Substitutions in a nanobody designed against Rpo4

The target is the archaeal DNA-directed RNA polymerase subunit Rpo4.

Target sequence: MILNKKPVTLAEAREIVEKLDEAEELKHYFKRFTKLTLEQATKLKEELQNLNNAKLKEEHIVKIVDFLPKEREELNLITADANLSEEEANAILEIVKKY

Starting nanobody, numbered sequentially along the chain: AVQLQASGGGFVQPGGSLRLSCAASGFTFSGLWIGWFRQAPGKEREFVSAIDESDGSTYYADSVKGRFTISRDNSKNTVYLQMNSLRAEDTATYYCARFIWIYLNLGGVTPLPLVWGQGTQVTVSS

Backbone model:
């Protein structure tokens, strides 16, 4: 627990950066870089969490929201250490495809 | 604007101690960390230690574990770095920063500094 860094999604980072008074270069960077709005990212994160898959850690969920893997190969790059079954991977991909 | 000011640096002999302070102002939020980076001449700035502003979780670079302790006084919005058993390799300019953790591409976790304070010099020499 005390060693956990708790990274945020890029959409969350964008919202944080937009509230800063003087970070114009960061604001410009995140406008070009983030794929989802905060609302979309929050909903996708919740849907992935609602799968209640113990193999799917917070790290995986944040990366899935940030990178939106469209295919099994892309998802495998994110979740290689989770040993997802084909059914589990397909369930994730079906959710991501809606975004 | 958010302002961070690091202070408490100085000259100290090997084995000595110093306590750095970082006074922070401005808005805070969940996921925001505040902590210390350092830069020795001719080297890149490196992470030292930080504390999560919301839940108080701490994180230390391996090179300082057991010697440095980070703490926060919430009533004063001040973060302290107690540096004990100082060594010559701890000589650097120390910077306070507010930052968040993000994933860089599909790689590991990296700090994304949002605000930097002015540096304070720590020199460890016999």
């Amino acid at each position: 627990m005390i060693l956990n860094k708790k990274p945020v999604t890029l959409a969350e980072a964008r919202e944080i950066v937009e509230k800063l008074d003087e970070a114009e270069e960061l604001k410009h960077y995140f406008k070009r870089f983030t794929k989802l709005t905060l609302e979309q990212a929050t909903k996708l994160k919740e849907e992935l969490q609602n799968l209640n898959n113990a193999k799917l850690k917070e790290e995986h969920i944040v990366k899935i929201v940030d990178f939106l893997p469209k295919e099994r190969e892309e998802l495998n790059l994110i979740t290689a250490d989770a040993n997802l079954s084909e059914e589990e991977a397909n369930a994730i991909l079906e959710i991501v495809k809606k975004y | 604007a958010v302002q961070l000011q690091a202070s408490g640096g100085g000259f100290v002999q090997p084995g000595g101690s110093l306590r750095l302070s970082c006074a922070a102002s401005g808005f805070t939020f969940s996921g925001l960390w505040i902590g210390w980076f350092r830069q020795a001449p001719g080297k890149e700035r490196e992470f030292v230690s930080a504390i999560d502003e919301s839940d108080g979780s701490t994180y230390y670079a391996d090179s300082v574990k057991g010697r440095f302790t980070i703490s926060r006084d919430n009533s004063k919005n001040t973060v302290y770095l107690q540096m004990n058993s100082l060594r010559a390799e701890d000589t650097a300019t120390y910077y306070c920063a507010r930052f968040i953790w993000i994933y860089l591409n599909l790689g590991g976790v990296t700090p994304l500094p949002l605000v930097w304070g002015q540096g304070t010099q720590v020199t460890v020499s016999s």

All structures and binding effects described here come from computation rather than measurement.

The first variant makes W33F in the starting design, where the binder's CDR1 residue Trp33 lies against target Lys5 and hydrogen-bonds to its backbone. Taken on its own, W33F is predicted to disfavor binding. The variant cannot be placed reliably on the target, but a plausible cause is that phenylalanine has no side-chain hydrogen-bond donor. The starting design remains the current lead.

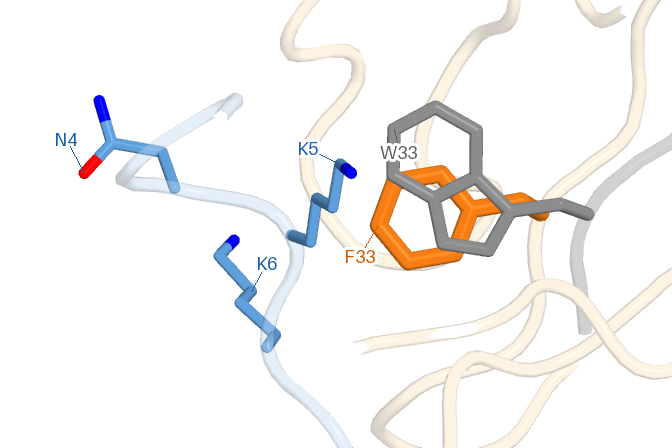
W33F beside target Asn4, Lys5 and Lys6, with the old side chain gray, the new one orange and target residues blue. The close-ups each come from a single predicted structure, whose polar contacts are dashed; the text counts only contacts that most of the models share.

Y103R/L114D changes two CDR3 residues: Tyr103, which contacts target Pro7, Glu59, Val62 and Lys63, and Leu114, which rests on target Leu20. The prediction is a worse binder. No dependable binding geometry emerges. Both substitutions put charge where an uncharged side chain was packing, and their effects cannot be separated here.

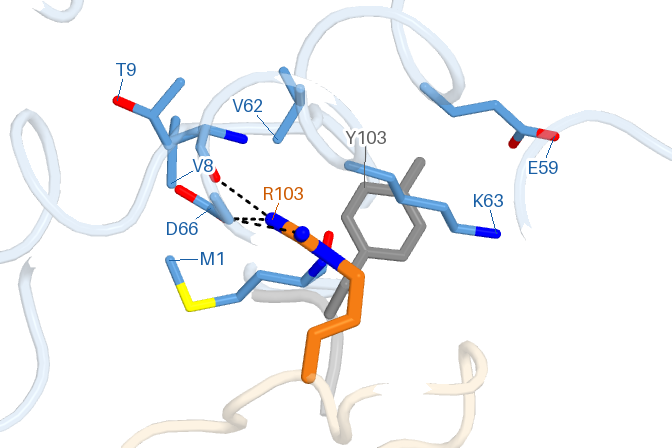
Y103R among target residues including Glu59, Val62, Lys63 and Asp66.

W33Y returns to the binder tryptophan that holds target Lys5. Once it is made, the binder is expected to grip about as tightly as the current lead, which stays in place. Tyr33 hydrogen-bonds to the backbone of target Lys6, while binder Tyr59 gains packing and a backbone hydrogen bond at target Asn4. Set beside phenylalanine, this suggests that position 33 suits an aromatic ring bearing a donor.

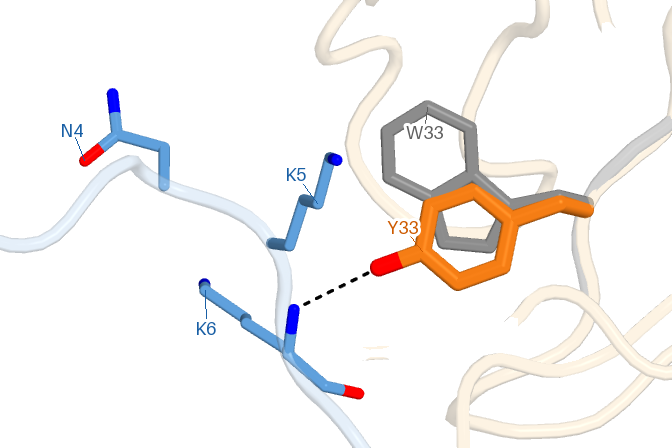
W33Y beside target Asn4, Lys5 and Lys6.

L114K replaces the binder leucine that meets target Leu20. Its computed effect on binding is unfavorable. The resulting complex is too uncertain to read contacts from, though a charged lysine is probably a poor partner for a nonpolar leucine.

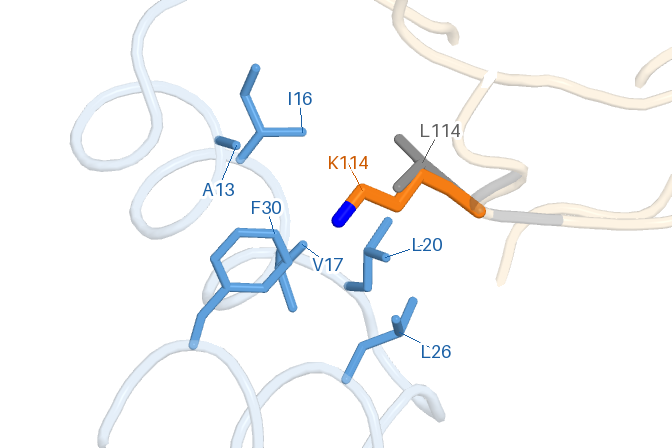
L114K, laid onto the earlier design's pose, near target Ile16, Val17, Leu20 and Leu26.

Y103L removes the binder's aromatic ring from among target Pro7, Glu59, Val62 and Lys63. By itself, it appears in the model to disfavor binding. There is no trustworthy placement to inspect. Hydrophobicity alone seems insufficient here, perhaps because leucine lacks the reach and flat face of tyrosine.

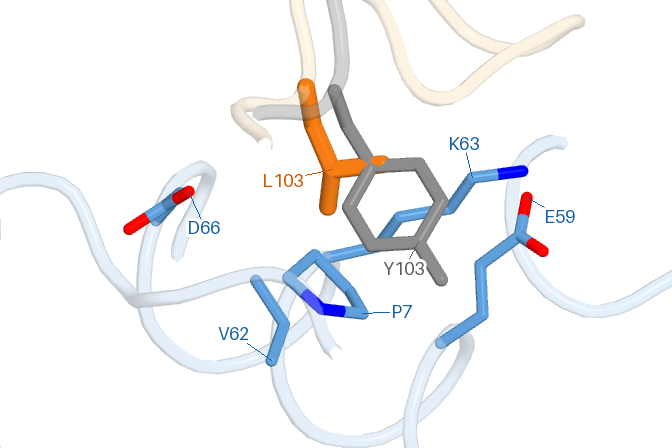
Y103L with target Pro7, Glu59, Val62, Lys63 and Asp66.

V109P alters a CDR3 valine that sits against target Lys5 and Pro7. The result is a far better predicted binder, and it becomes the current lead. Pro109 keeps both partners, and binder Ile102 now contacts target Phe30. Because proline's ring restricts its own backbone, it may hold CDR3 in a shape that fits the target while still supplying a compact nonpolar surface.

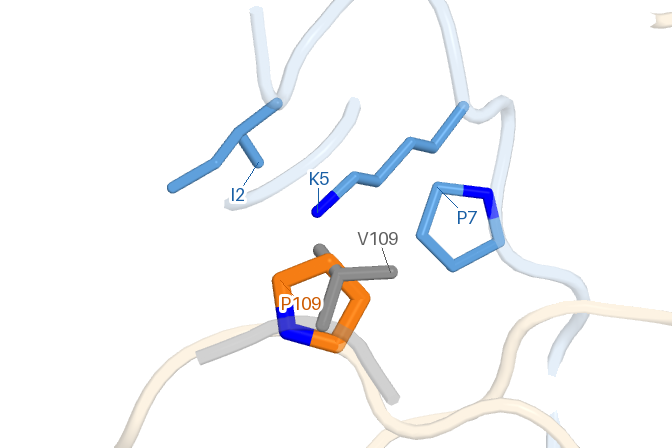
V109P beside target Ile2, Lys5 and Pro7.

G31P replaces a CDR1 glycine that has no consistent contact with the target. With it, the modelled grip is about as tight as that of the current lead, and the substitution is set aside. Pro31 does reach target Val8, so an added contact need not bring a gain.

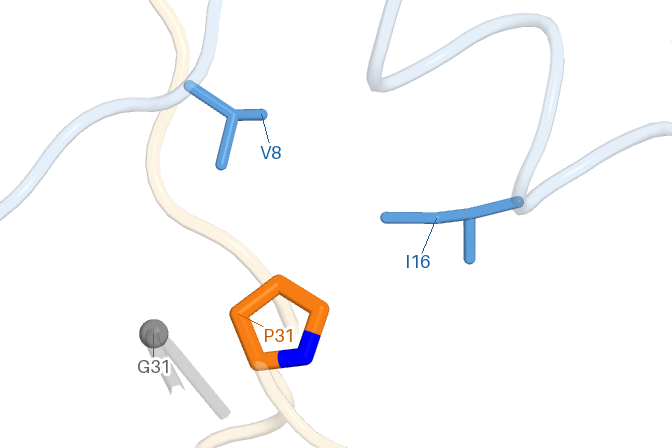
G31P near target Val8 and Ile16.

S54W/N105V changes Ser54 in CDR2, which grazes target Lys6, and Asn105 in CDR3, which grazes target Phe67. The pair is computed to be strongly unfavorable. Trp54 finds no stable partner. Val105 takes up packing against target Phe67 and a backbone hydrogen bond to target Lys63, but binder Leu106 loses those same interactions, and binder Ile102 leaves target Phe30. This looks like a costly shift of CDR3, although either substitution could contribute.

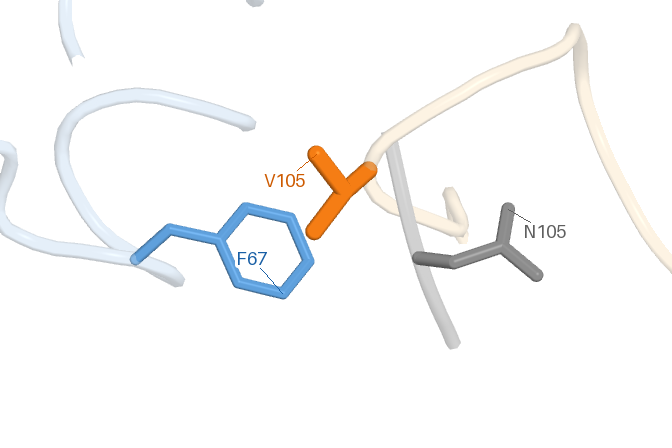
N105V beside target Phe67.

T28G removes the side chain of a CDR1 threonine that makes no lasting target contact. Taken alone, it is predicted to be binding-neutral and is not adopted. Gly28 does not engage the target either, which fits the unchanged outcome.

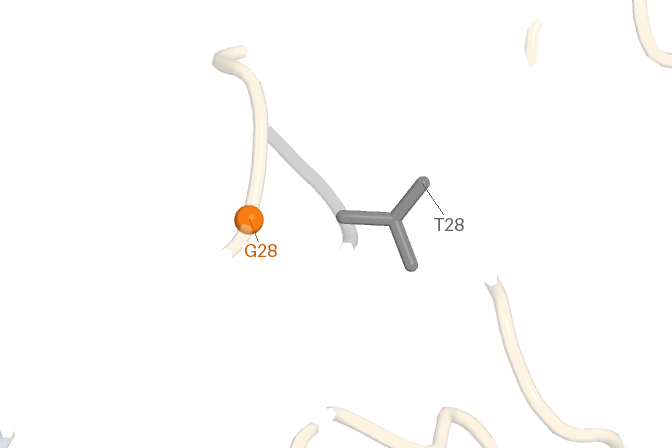
T28G, with no target residue close enough to be drawn.

I102S swaps the CDR3 isoleucine touching target Phe30 for a small polar residue. The model gives a far worse binder. It settles on no reliable complex, so the cause is uncertain, but the loss of nonpolar bulk may disturb both local packing and the shape of the loop.

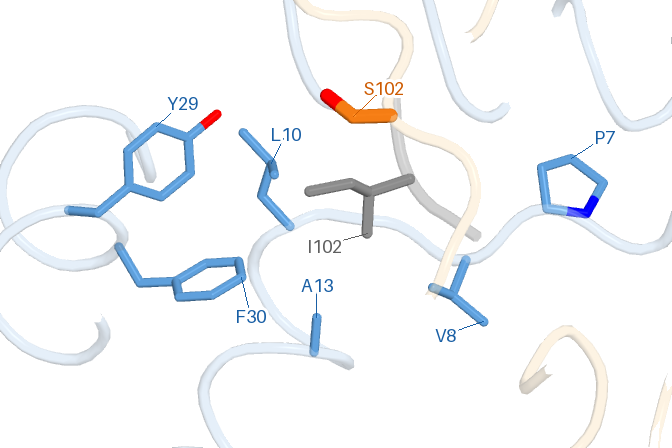
I102S among target residues including Leu10, Ala13, Tyr29 and Phe30.

W33F is now made in the Pro109 lead, where binder Trp33 still lies along target Lys5 and bonds to its backbone. The binder is expected to grip more loosely than the current lead. Phe33 only brushes Lys5, and binder Tyr59 loses its packing on that lysine, although binder Tyr103 gains target Phe67. This supports the idea that the side-chain hydrogen bond at position 33 helps secure this stretch of the target.

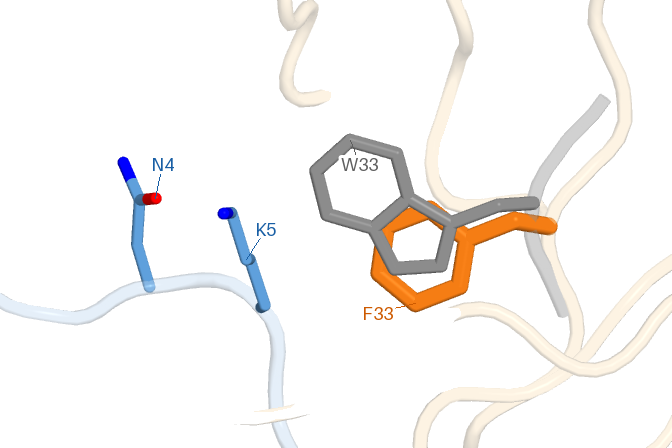
W33F beside target Asn4 and Lys5.

P109W puts the largest side chain in place of the binder proline that meets target Lys5 and Pro7. For predicted binding, this is highly unfavorable. The variant has no well-defined position on the target. Tryptophan probably crowds a site that accommodates valine or proline, and it also gives up proline's backbone restraint.

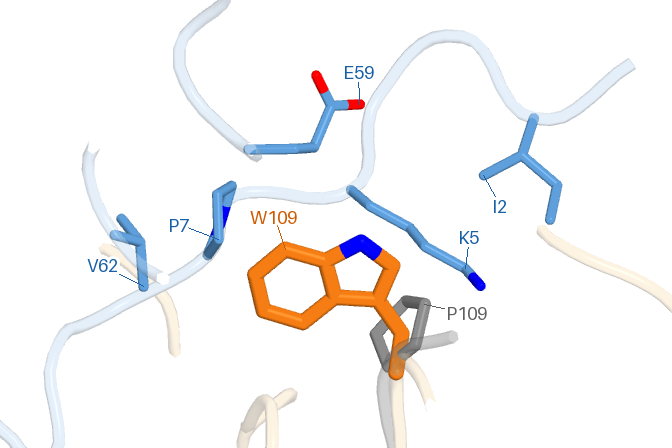
P109W with target Ile2, Lys5, Pro7, Glu59 and Val62.

S54E places an acid at the CDR2 serine that lightly touches target Lys6. On its own, it appears binding-neutral in the model, and the lead is unchanged. Glu54 still only skims Lys6, while binder Tyr103 picks up target Phe67. The binder's Asp52 and Asp55 already form salt bridges with that lysine, so another acid may have little to add.

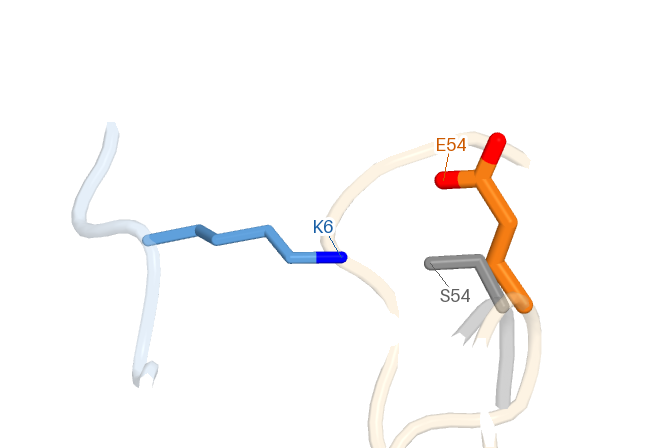
S54E beside target Lys6.

L104N/L106Y changes two CDR3 leucines. Leu104 has marginal contact with target Tyr29 and Phe67, whereas Leu106 nestles against target Phe67, Leu77 and Ile78 and hydrogen-bonds through its backbone to target Lys63. The prediction is a worse binder. Both new residues retain the old contacts, and only the contact of binder Ile102 with target Phe30 disappears, so the contacts do not clearly explain the decline.

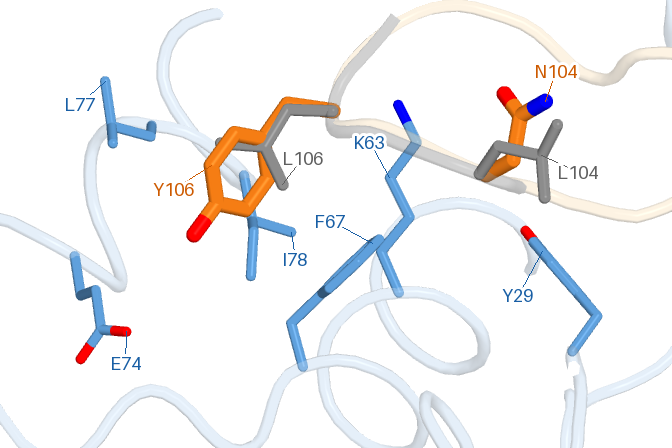
L104N/L106Y with target Tyr29, Lys63, Phe67, Leu77 and Ile78.

N105W/L106W replaces binder Asn105, at the edge of target Phe67, together with Leu106, the binder's link to target Lys63, Phe67, Leu77 and Ile78. Once both are made, the modelled grip is far looser than the current lead's. Trp105 remains peripheral, Trp106 keeps none of the leucine's contacts, and binder Ile102 loses target Phe30. Adjacent tryptophans may be too bulky for the loop to seat, though neither is tested alone.

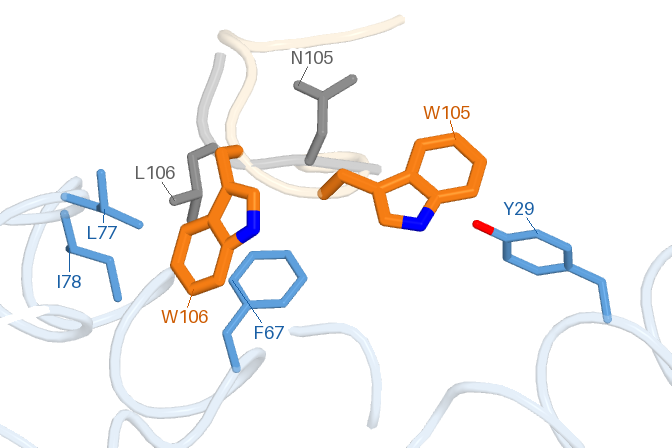
N105W/L106W with target Tyr29, Phe67, Leu77 and Ile78.

F29E/G31P changes CDR1 at Phe29, which leans on target Ile16, and at Gly31, which has no regular partner. The computed effect is favorable, and the variant becomes the current lead. Glu29 forms a salt bridge with target Lys19, and Pro31 contacts target Val8 and Ile16. Binder Tyr59 gains a hydrogen bond to target Lys5, while binder Ile102 loses target Phe30, so that contact seems dispensable. G31P alone is neutral, which implies that F29E contributes, either independently or with the proline. Possibly Pro31 covers the nonpolar surface that Phe29 vacates.

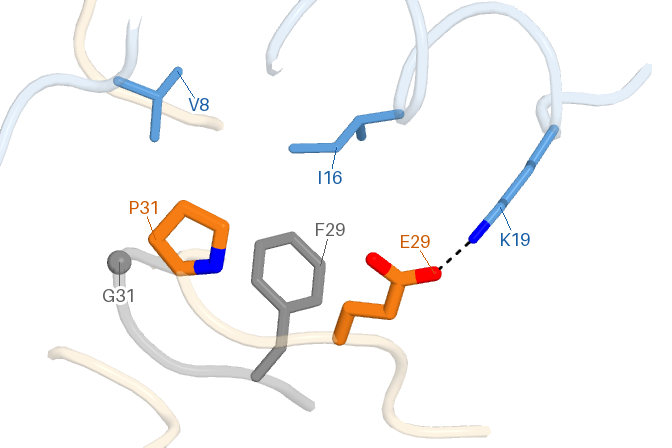
F29E/G31P with target Val8, Ile16 and Lys19.

T28G is next made in this lead, where binder Thr28 still has no persistent target contact. As a single substitution, it is predicted to favor binding and is carried forward. Gly28 gains no partner, and the salt bridge from binder Glu29 to target Lys19 is lost, so contacts do not explain the gain. Since T28G is neutral in the earlier CDR1, glycine's backbone freedom may help only in the loop containing Glu29 and Pro31.

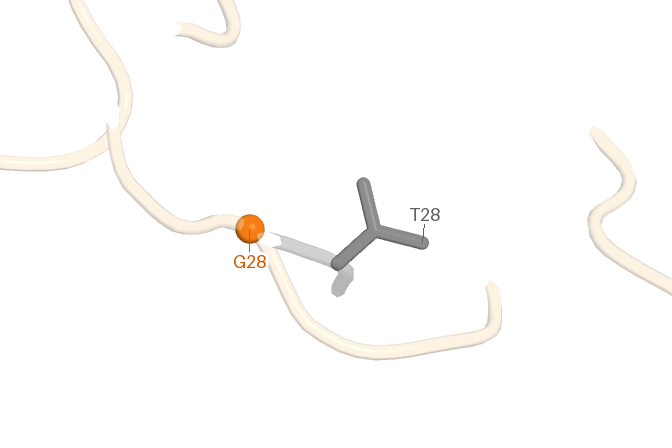
T28G, with the old binder laid onto the new pose and no target residue near enough to be drawn.

P31N replaces the binder proline lying against target Val8 and Ile16. The model gives a worse binder, and proline stays. Asn31 keeps Val8 but loses Ile16, while binder Leu112 gains target Leu26. A polar amide probably suits this nonpolar patch less well, particularly with binder Phe29 no longer there to cover Ile16.

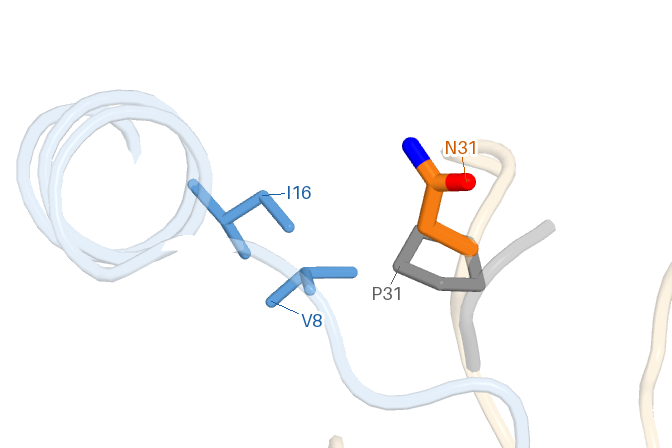
P31N near target Val8 and Ile16.

The best design overall carries T28G/F29E/G31P/V109P. It is predicted to bind far better than the starting design, with a confidently modelled interface.

Final sequence: AVQLQASGGGFVQPGGSLRLSCAASGFGESPLWIGWFRQAPGKEREFVSAIDESDGSTYYADSVKGRFTISRDNSKNTVYLQMNSLRAEDTATYYCARFIWIYLNLGGPTPLPLVWGQGTQVTVSS

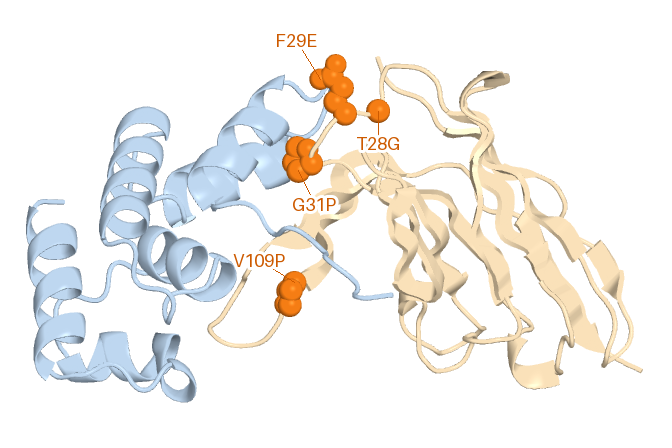
The whole final complex, with the target pale blue, the binder pale orange and side chains that differ from the start as orange spheres.

The predictions favor a binder that holds the target's loop from Lys5 to Val8 with both polar and nonpolar contacts. Binder position 33 prefers an aromatic hydrogen-bond donor, tryptophan or tyrosine, and position 109 prefers proline against target Lys5 and Pro7. The binder's Asp52 and Asp55 pair with target Lys6, its Tyr59 meets target Leu3 and Lys5, and its Trp101 bonds backbone to backbone with target Val8, although these binder positions are never varied.

Over the target's helices and their margins, the predictions favor well-fitted hydrophobic side chains. The binder places Tyr103 by target Val62 and Lys63, Leu106 on target Phe67, Leu77 and Ile78, and Leu114 on target Leu20, with further packing from its unvaried Ile100 and Leu112. Binder position 102 strongly prefers isoleucine to serine. In CDR1, Pro31 against target Val8 and Ile16 is favored in the company of Gly28 and Glu29.

On the binder, the predictions argue against removing the donor at 33, putting leucine at 103 or charge at 114, and using small polar residues at 31 or 102. They also disfavor tryptophan at 109 and each tested pair that alters positions 104 to 106, where the binder does best with its existing Leu104, Asn105 and Leu106.